User: The target is a pentatricopeptide repeat-containing protein from malvids.

Target sequence: MTSSRPLHYMAKHTCLLHQLLPLMLKDVPFDAKLAASTTTTTTHNPFTVESVSNVLKSIPRFFFSSPRSISCQNGFRHRTPLKQRNLNKESFNIRNNLLLLGPAAYRDPHKVTLGLKKAIEFYHWVESFFGFDHTELTCREMAIVFAKGNNRKGLWDFLKQMSTRPNSQLVTTSTVTCSIKVLGEQGLANEALATFYRMKQFYCKPDVYAYNVVINALCY

Starting minibinder: MKLTRKEKKKKLQKLKNRLAKLYAEKDSSSPSNSEIKKLVKLIKKLSPDQSKLLSKFVKKVEKIYK

Predicted complex (target, then binder):
């Protein structure tokens, strides 16, 4: 089956991300002035669940990339000597005198901090200046950005804030479970467990899939 | 006798899946603590580096089902 997306649909997605990404990289504030400028460059409201999700999905690719090579990141795990071998004797030690490092260890920390900052700025900006109503899917994508950026406090604060919003079911068991899965894939088993135990705080109850995900994170 | 890395990974995943199912069923029935203990022991044997973290998980989940 040959299939392609309609050209106008693909052009919309490319235009929004192409417009916003350079501004994020330069740390341009997401304020009323930028909102007015964005309105002038489009003929209709560009923000949909899909377009907002695609912007959020892009953040790890452009801000959390390794200095070595993006194409070499798949399955990359490497042991390193030096200070990363100092084991925390008081916590469960999944590293056993060796650090298991994924691509996250080689990221530029300034870019990671900037990406996290601009992602949450964008998340609130579309709501504040364009009246965008976030959904579980856009909430999930923002939570994934925090998890991929290794910002557990930001992740937990965000999920708590979204879970307490009245009349908006933004955080579900699936939302929290996706965050746990991402933390596990980063080799952050303690953070994945801590997030699993916080499901009650987010008004969520674990199901079979959530148990599968957390148990798998124990041996990642 | 040692399993290959691939065989060990496959066996470990089956044990993890079964353990997850047993914990999920605890809310709806009185699941066998004996079977859970057997599975945890087998997982620890196949993945000894994770045994402290698995023990921490088992202990906290049991507090939830008091």

All structures and binding effects here are computed predictions, not measurements.

What does the binder mutation Q50→I do?

Model: Q50 sits in a binder loop, against target L218 and C219. With isoleucine, predicted binding is improved, and this variant becomes the incumbent. I50 touches only C219, and binder L53 leaves L218. Farther away, binder Y65 trades its hydrogen bond to target Y211 for packing on F196 and bonds to the F196 and M199 backbones. The gain may come from this wider adjustment.

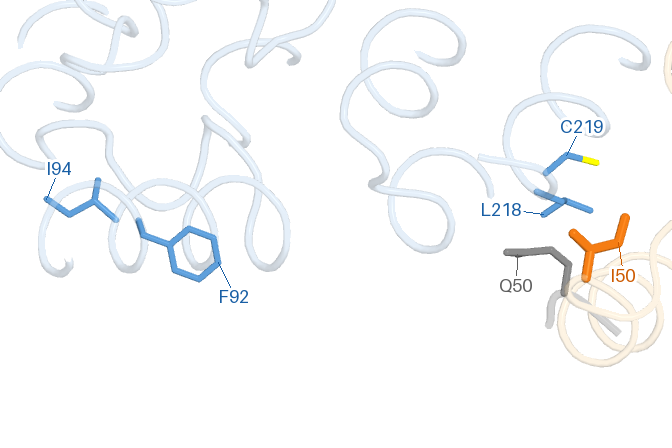
Q50→I is shown with the old side chain gray, the new one orange, and target F92, I94, L218 and C219 blue. In every panel, a dashed line is a polar contact in that particular model; the discussion ignores those that don't recur across predictions.

User: What about I50→L?

Model: I50 rests on target C219. Leucine is predicted to diminish binding, so isoleucine stays. L50 reaches both L218 and C219, but binder A24 loses contact with target Y211. Touching more residues locally may come at the expense of fit elsewhere.

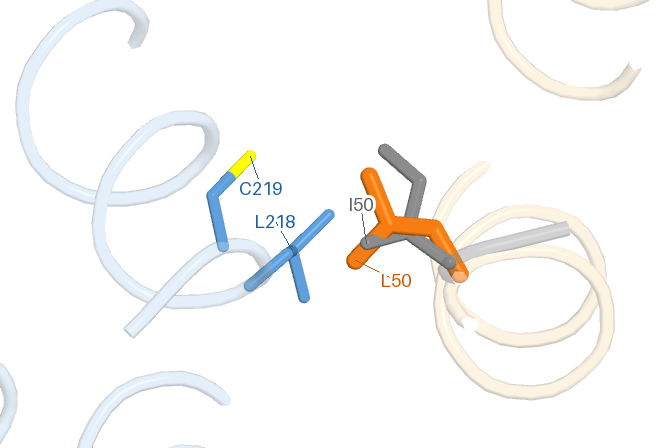
I50→L is shown beside target L218 and C219.

User: And I50→N?

Model: This puts a small polar side chain where isoleucine meets target C219. Predicted binding is improved, and N50 is carried forward. It lies against L218 and C219 and hydrogen-bonds to the L218 backbone. Binder K16 also gains contact with target N216 and a bond to the C219 backbone, while binder L54 settles against C219. Asparagine's amide, on a shorter arm than glutamine's, probably suits a backbone bond that the isoleucine and leucine side chains cannot make.

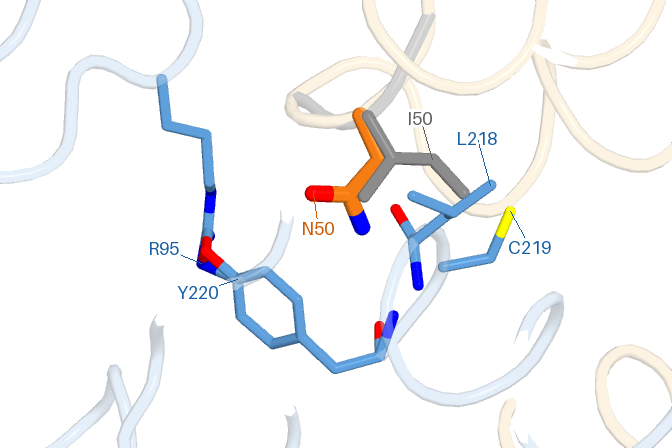
I50→N is shown near target R95, L218, C219 and Y220, with the old binder laid onto the new pose.

User: How does K60→F fare?

Model: K60, in the binder's third helix, leans on target Y197. Predicted binding is essentially unchanged, and the incumbent stands. F60 touches both F196 and Y197, binder L53 reaches target A189, and binder V61 reaches F196. However, binder I64 leaves Y197, and binder Y65 loses its bonds to the F196 and Y197 backbones. The gains and losses plausibly cancel.

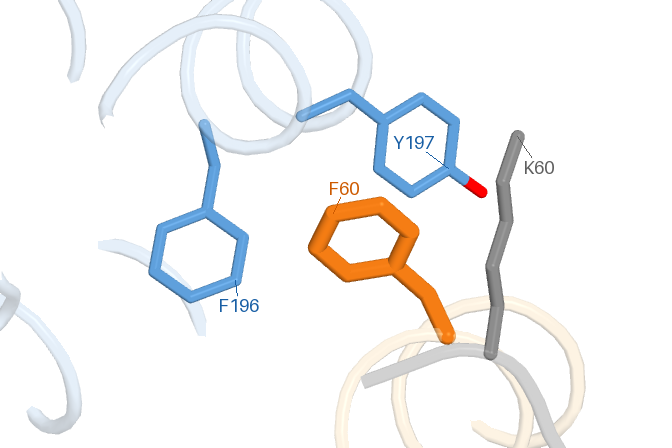
K60→F is shown with target F196 and Y197.

User: What happens with D49→R?

Model: Binder loop residue D49 forms a salt bridge with target R95 and a hydrogen bond with N96. Reversing its charge leaves predicted binding about the same, so D49 remains. R49 has no lasting target contact, and binder K16 and L54 lose their links to target C219. The salt bridge apparently contributes little overall.

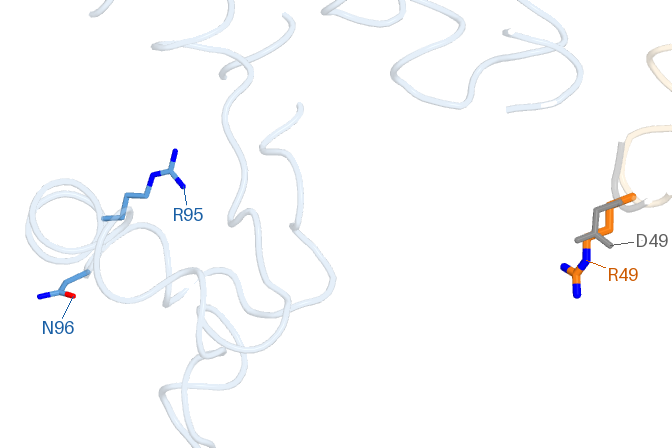
D49→R is shown with target R95 and N96.

User: What about K26→E + K60→F?

Model: Binder loop residue K26 makes no consistent target contact, while K60 touches target Y197. The pair is predicted to boost binding, and both mutations join the incumbent. F60 spans F196 and Y197. Binder S47 now meets target C219 and bonds to the Y220 backbone, and binder L53 reaches target A189. Binder I64 and Y65 lose contact with Y197 and F196, respectively.

Since K60→F alone is neutral, K26→E seems to matter, by itself or in combination. E26 has no steady partner on the target either, so direct contacts don't explain its role.

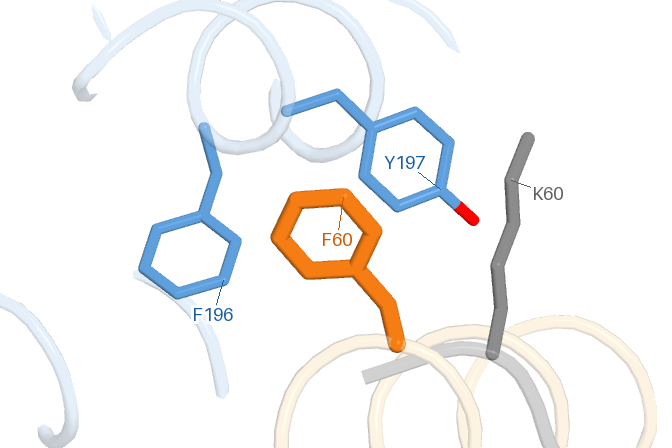
K60→F, one mutation of the pair, is shown with target F196 and Y197.

User: What does A20→E do?

Model: A20, in the binder's first helix, sits against target Y211 and N212. Predicted binding is sharply reduced, and alanine stays. No reliable bound arrangement emerges, so new contacts cannot be read. A longer, charged side chain probably fits poorly where the two proteins approach so closely.

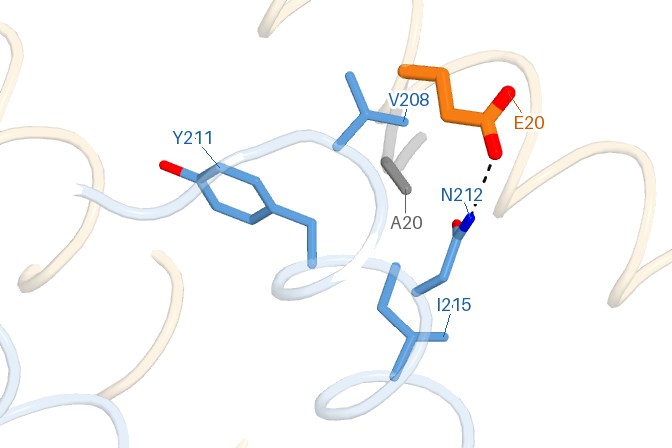
A20→E is shown among target V208, Y211, N212 and I215.

User: And L19→A?

Model: L19, on the same binder helix, contacts target I215. Alanine is predicted to diminish binding greatly, so leucine is kept. The variant cannot be placed on the target with confidence. Trimming the side chain likely removes hydrophobic packing against I215 and may also loosen the binder's own fold.

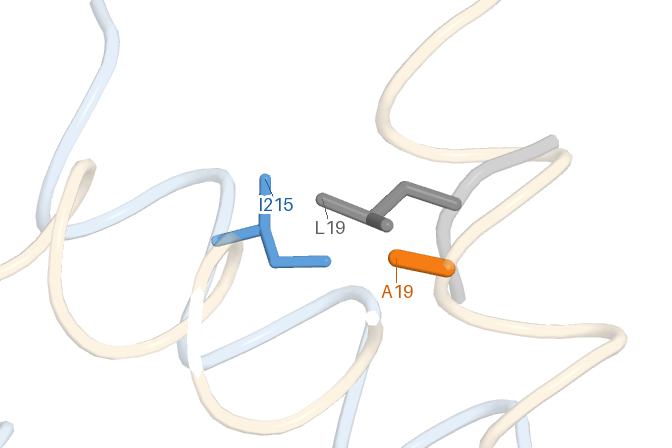
L19→A is shown beside target I215, with the variant laid onto the incumbent's pose.

User: How about D49→E?

Model: In the current incumbent, D49 only grazes target Y220. Predicted binding is effectively unchanged, and the mutation is not adopted. E49 also just brushes Y220, so the extra length seems to reach nothing useful.

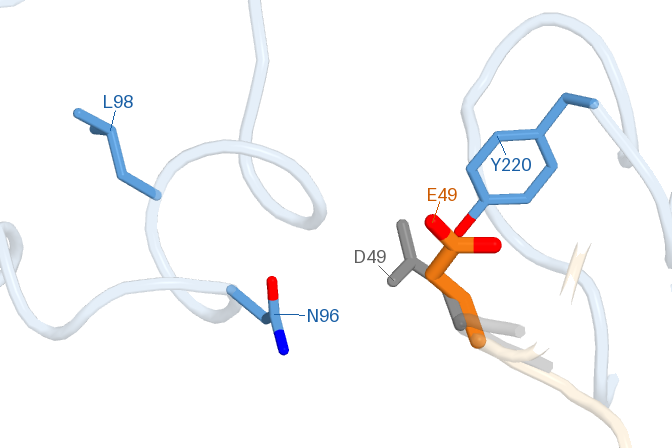
D49→E is shown near target N96, L98 and Y220.

User: And D49→N?

Model: This removes the charge from the same glancing contact with target Y220. Predicted binding holds about level, and D49 stays. N49 finds no stable target partner. With arginine, glutamate and asparagine all making little difference, this position looks tolerant of charge.

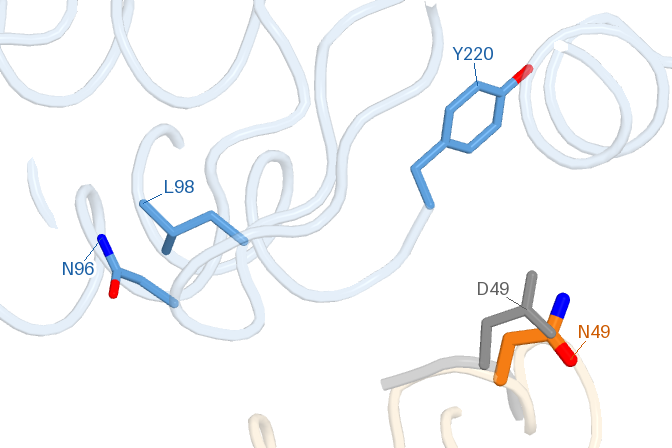
D49→N is shown near target N96, L98 and Y220.

User: What comes of Y23→K?

Model: Y23, in the binder's first helix, lies against target Y211. Predicted binding is greatly reduced, and the incumbent keeps its tyrosine. The modelled complex is too uncertain to assign contacts. A flexible, charged lysine probably cannot replace the packing between two aromatic side chains.

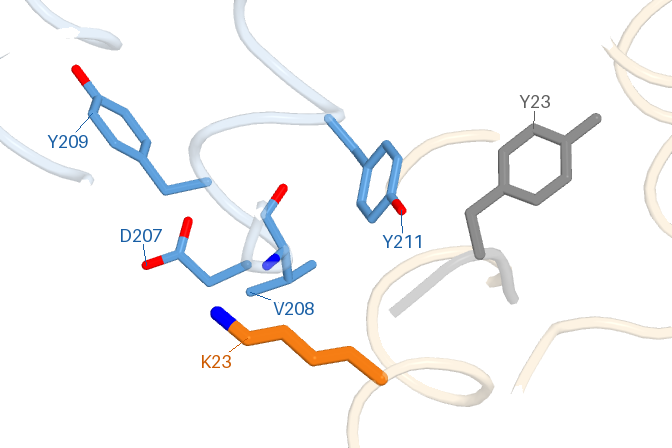
Y23→K is overlaid on the incumbent's pose, near target D207, V208, Y209 and Y211.

User: What about Y23→H?

Model: This offers target Y211 a different ring in place of tyrosine's. It is predicted to diminish binding severely, so Y23 remains. Again there is no trustworthy placement. Aromatic character alone seems insufficient, perhaps because histidine is smaller and more polar.

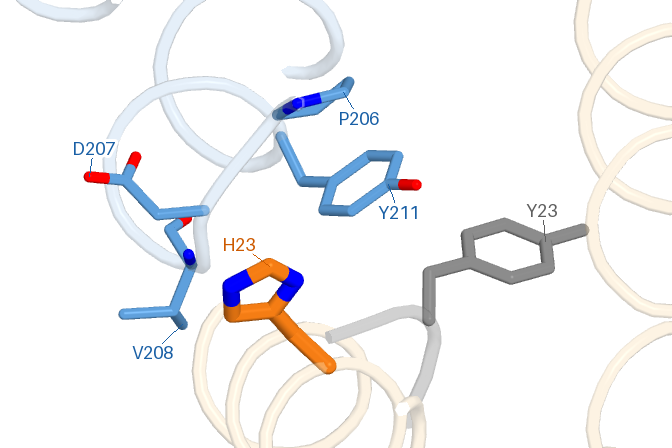
Y23→H is overlaid on the incumbent's pose, near target P206, D207, V208 and Y211.

User: How does L54→N + F60→L fare?

Model: Both lie in the binder's third helix, L54 against target C219 and F60 against target F196 and Y197. Predicted binding is strongly reduced, and neither mutation is kept. The variant has no dependable docked structure. Position 60 accommodates lysine in earlier designs, which casts suspicion on making L54 polar, but the two effects are not separated.

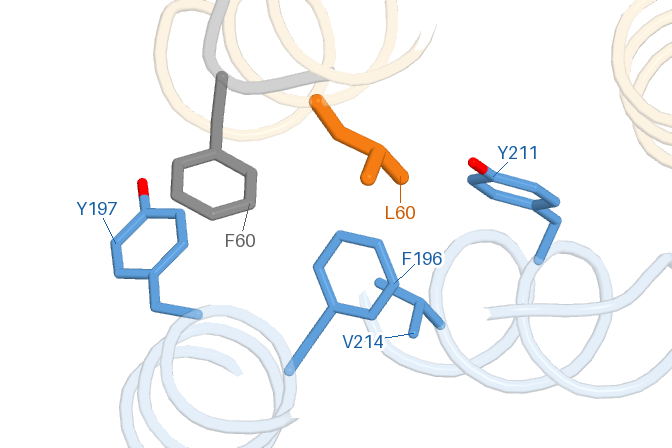
F60→L, one mutation of the pair, is overlaid on the incumbent's pose near target F196, Y197, Y211 and V214.

User: What does S47→Y do?

Model: Binder loop residue S47 touches target C219 and hydrogen-bonds to the Y220 backbone. With tyrosine, predicted binding is much reduced, so serine stays. How this variant would sit is unclear. The bulky ring may crowd the end of the target chain, and is unlikely to put its hydroxyl where serine's lies.

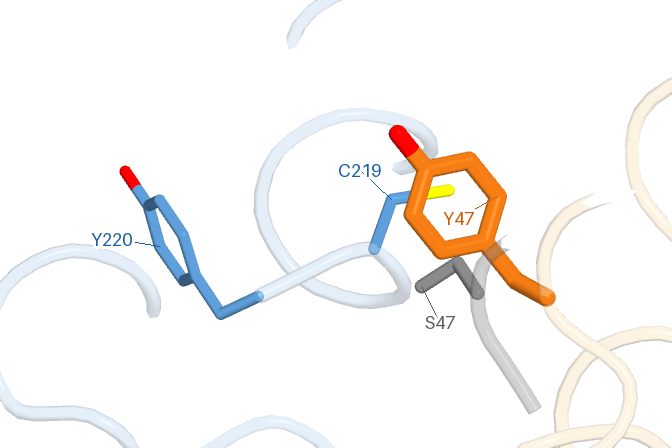
S47→Y is shown with target C219 and Y220.

User: And L19→F?

Model: This enlarges the binder side chain that meets target I215. It is predicted to diminish binding steeply, and L19 is retained. No convincing complex results. Since alanine also fares badly, the position probably needs leucine's size and shape as well as its hydrophobicity.

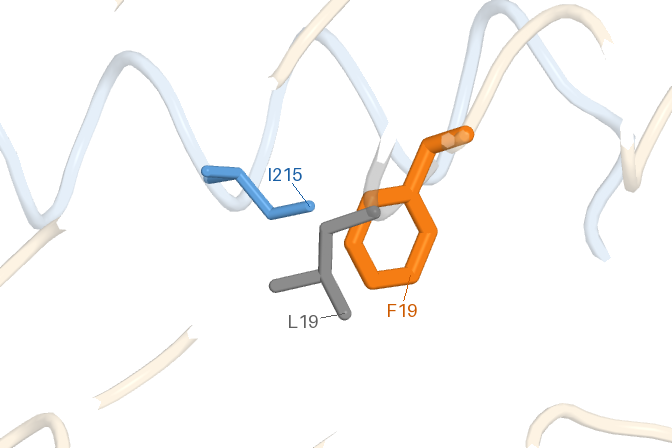
L19→F is shown beside target I215, with the variant laid onto the incumbent's pose.

User: What about A20→R + I64→V?

Model: Binder A20 contacts target Y211 and N212, while I64, in the binder's third helix, only skims target K200. Predicted binding is reduced, and the incumbent stands. R20 touches V208 and N212 but not Y211, and V64 still skims K200. Binder Q13 loses its hydrogen bond to target N216, and binder A24 leaves Y211. Arginine's bulk may displace the first helix, though a contribution from V64 cannot be excluded.

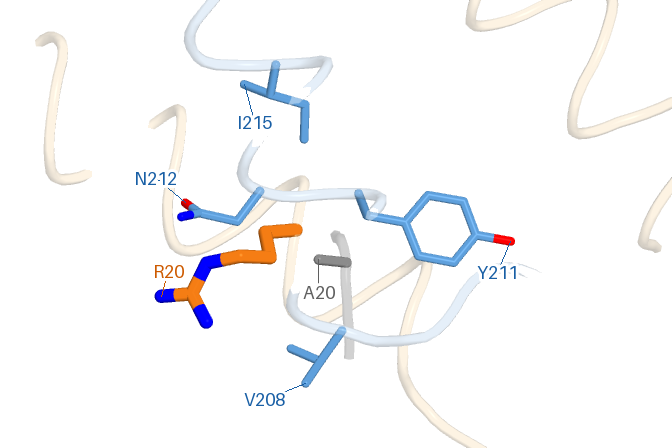
A20→R, one mutation of the pair, is shown among target V208, Y211, N212 and I215.

User: Which design is best overall?

Model: It is the one carrying K26→E + Q50→N + K60→F, whose predicted binding is greatly improved over the start, with a confidently modelled interface.

Final sequence: MKLTRKEKKKKLQKLKNRLAKLYAEEDSSSPSNSEIKKLVKLIKKLSPDNSKLLSKFVKFVEKIYK

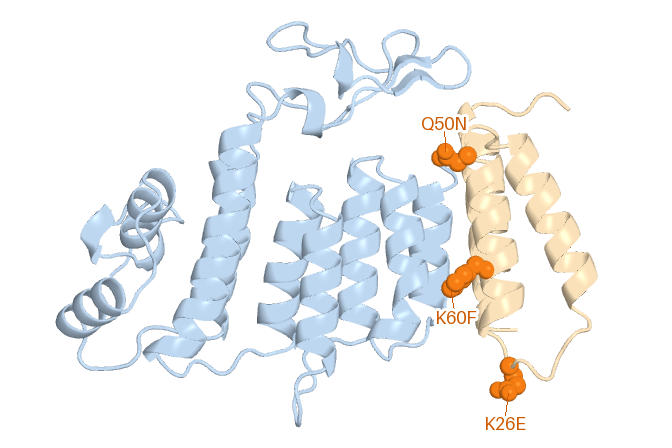
The whole complex is shown with the target pale blue, the binder pale orange, and binder E26, N50 and F60 as orange spheres.

User: What does this target want from a binder?

Model: The predictions favor closely fitted packing around target Y211 and I215. The binder's first helix supplies it with leucine at 19, a small alanine at 20 and tyrosine at 23, while its Q13 and K16 hydrogen-bond to target N216. In the third helix, binder F57 covers target L193, F196, Y211, V214, I215 and L218, flanked by the binder's hydrophobic L53, L54, F60 and V61. F57 is never mutated, so its importance is inferred from contacts alone.

Near the target's chain end, the predictions favor small polar residues that bond to its backbone, namely binder S47 and N50. They also favor binder E26 together with F60, while position 49 accepts varied charges. They argue against shrinking or enlarging L19, placing long charged residues at 20, swapping Y23 for lysine or histidine, putting a bulky ring at 47, and combining a polar residue at 54 with leucine at 60.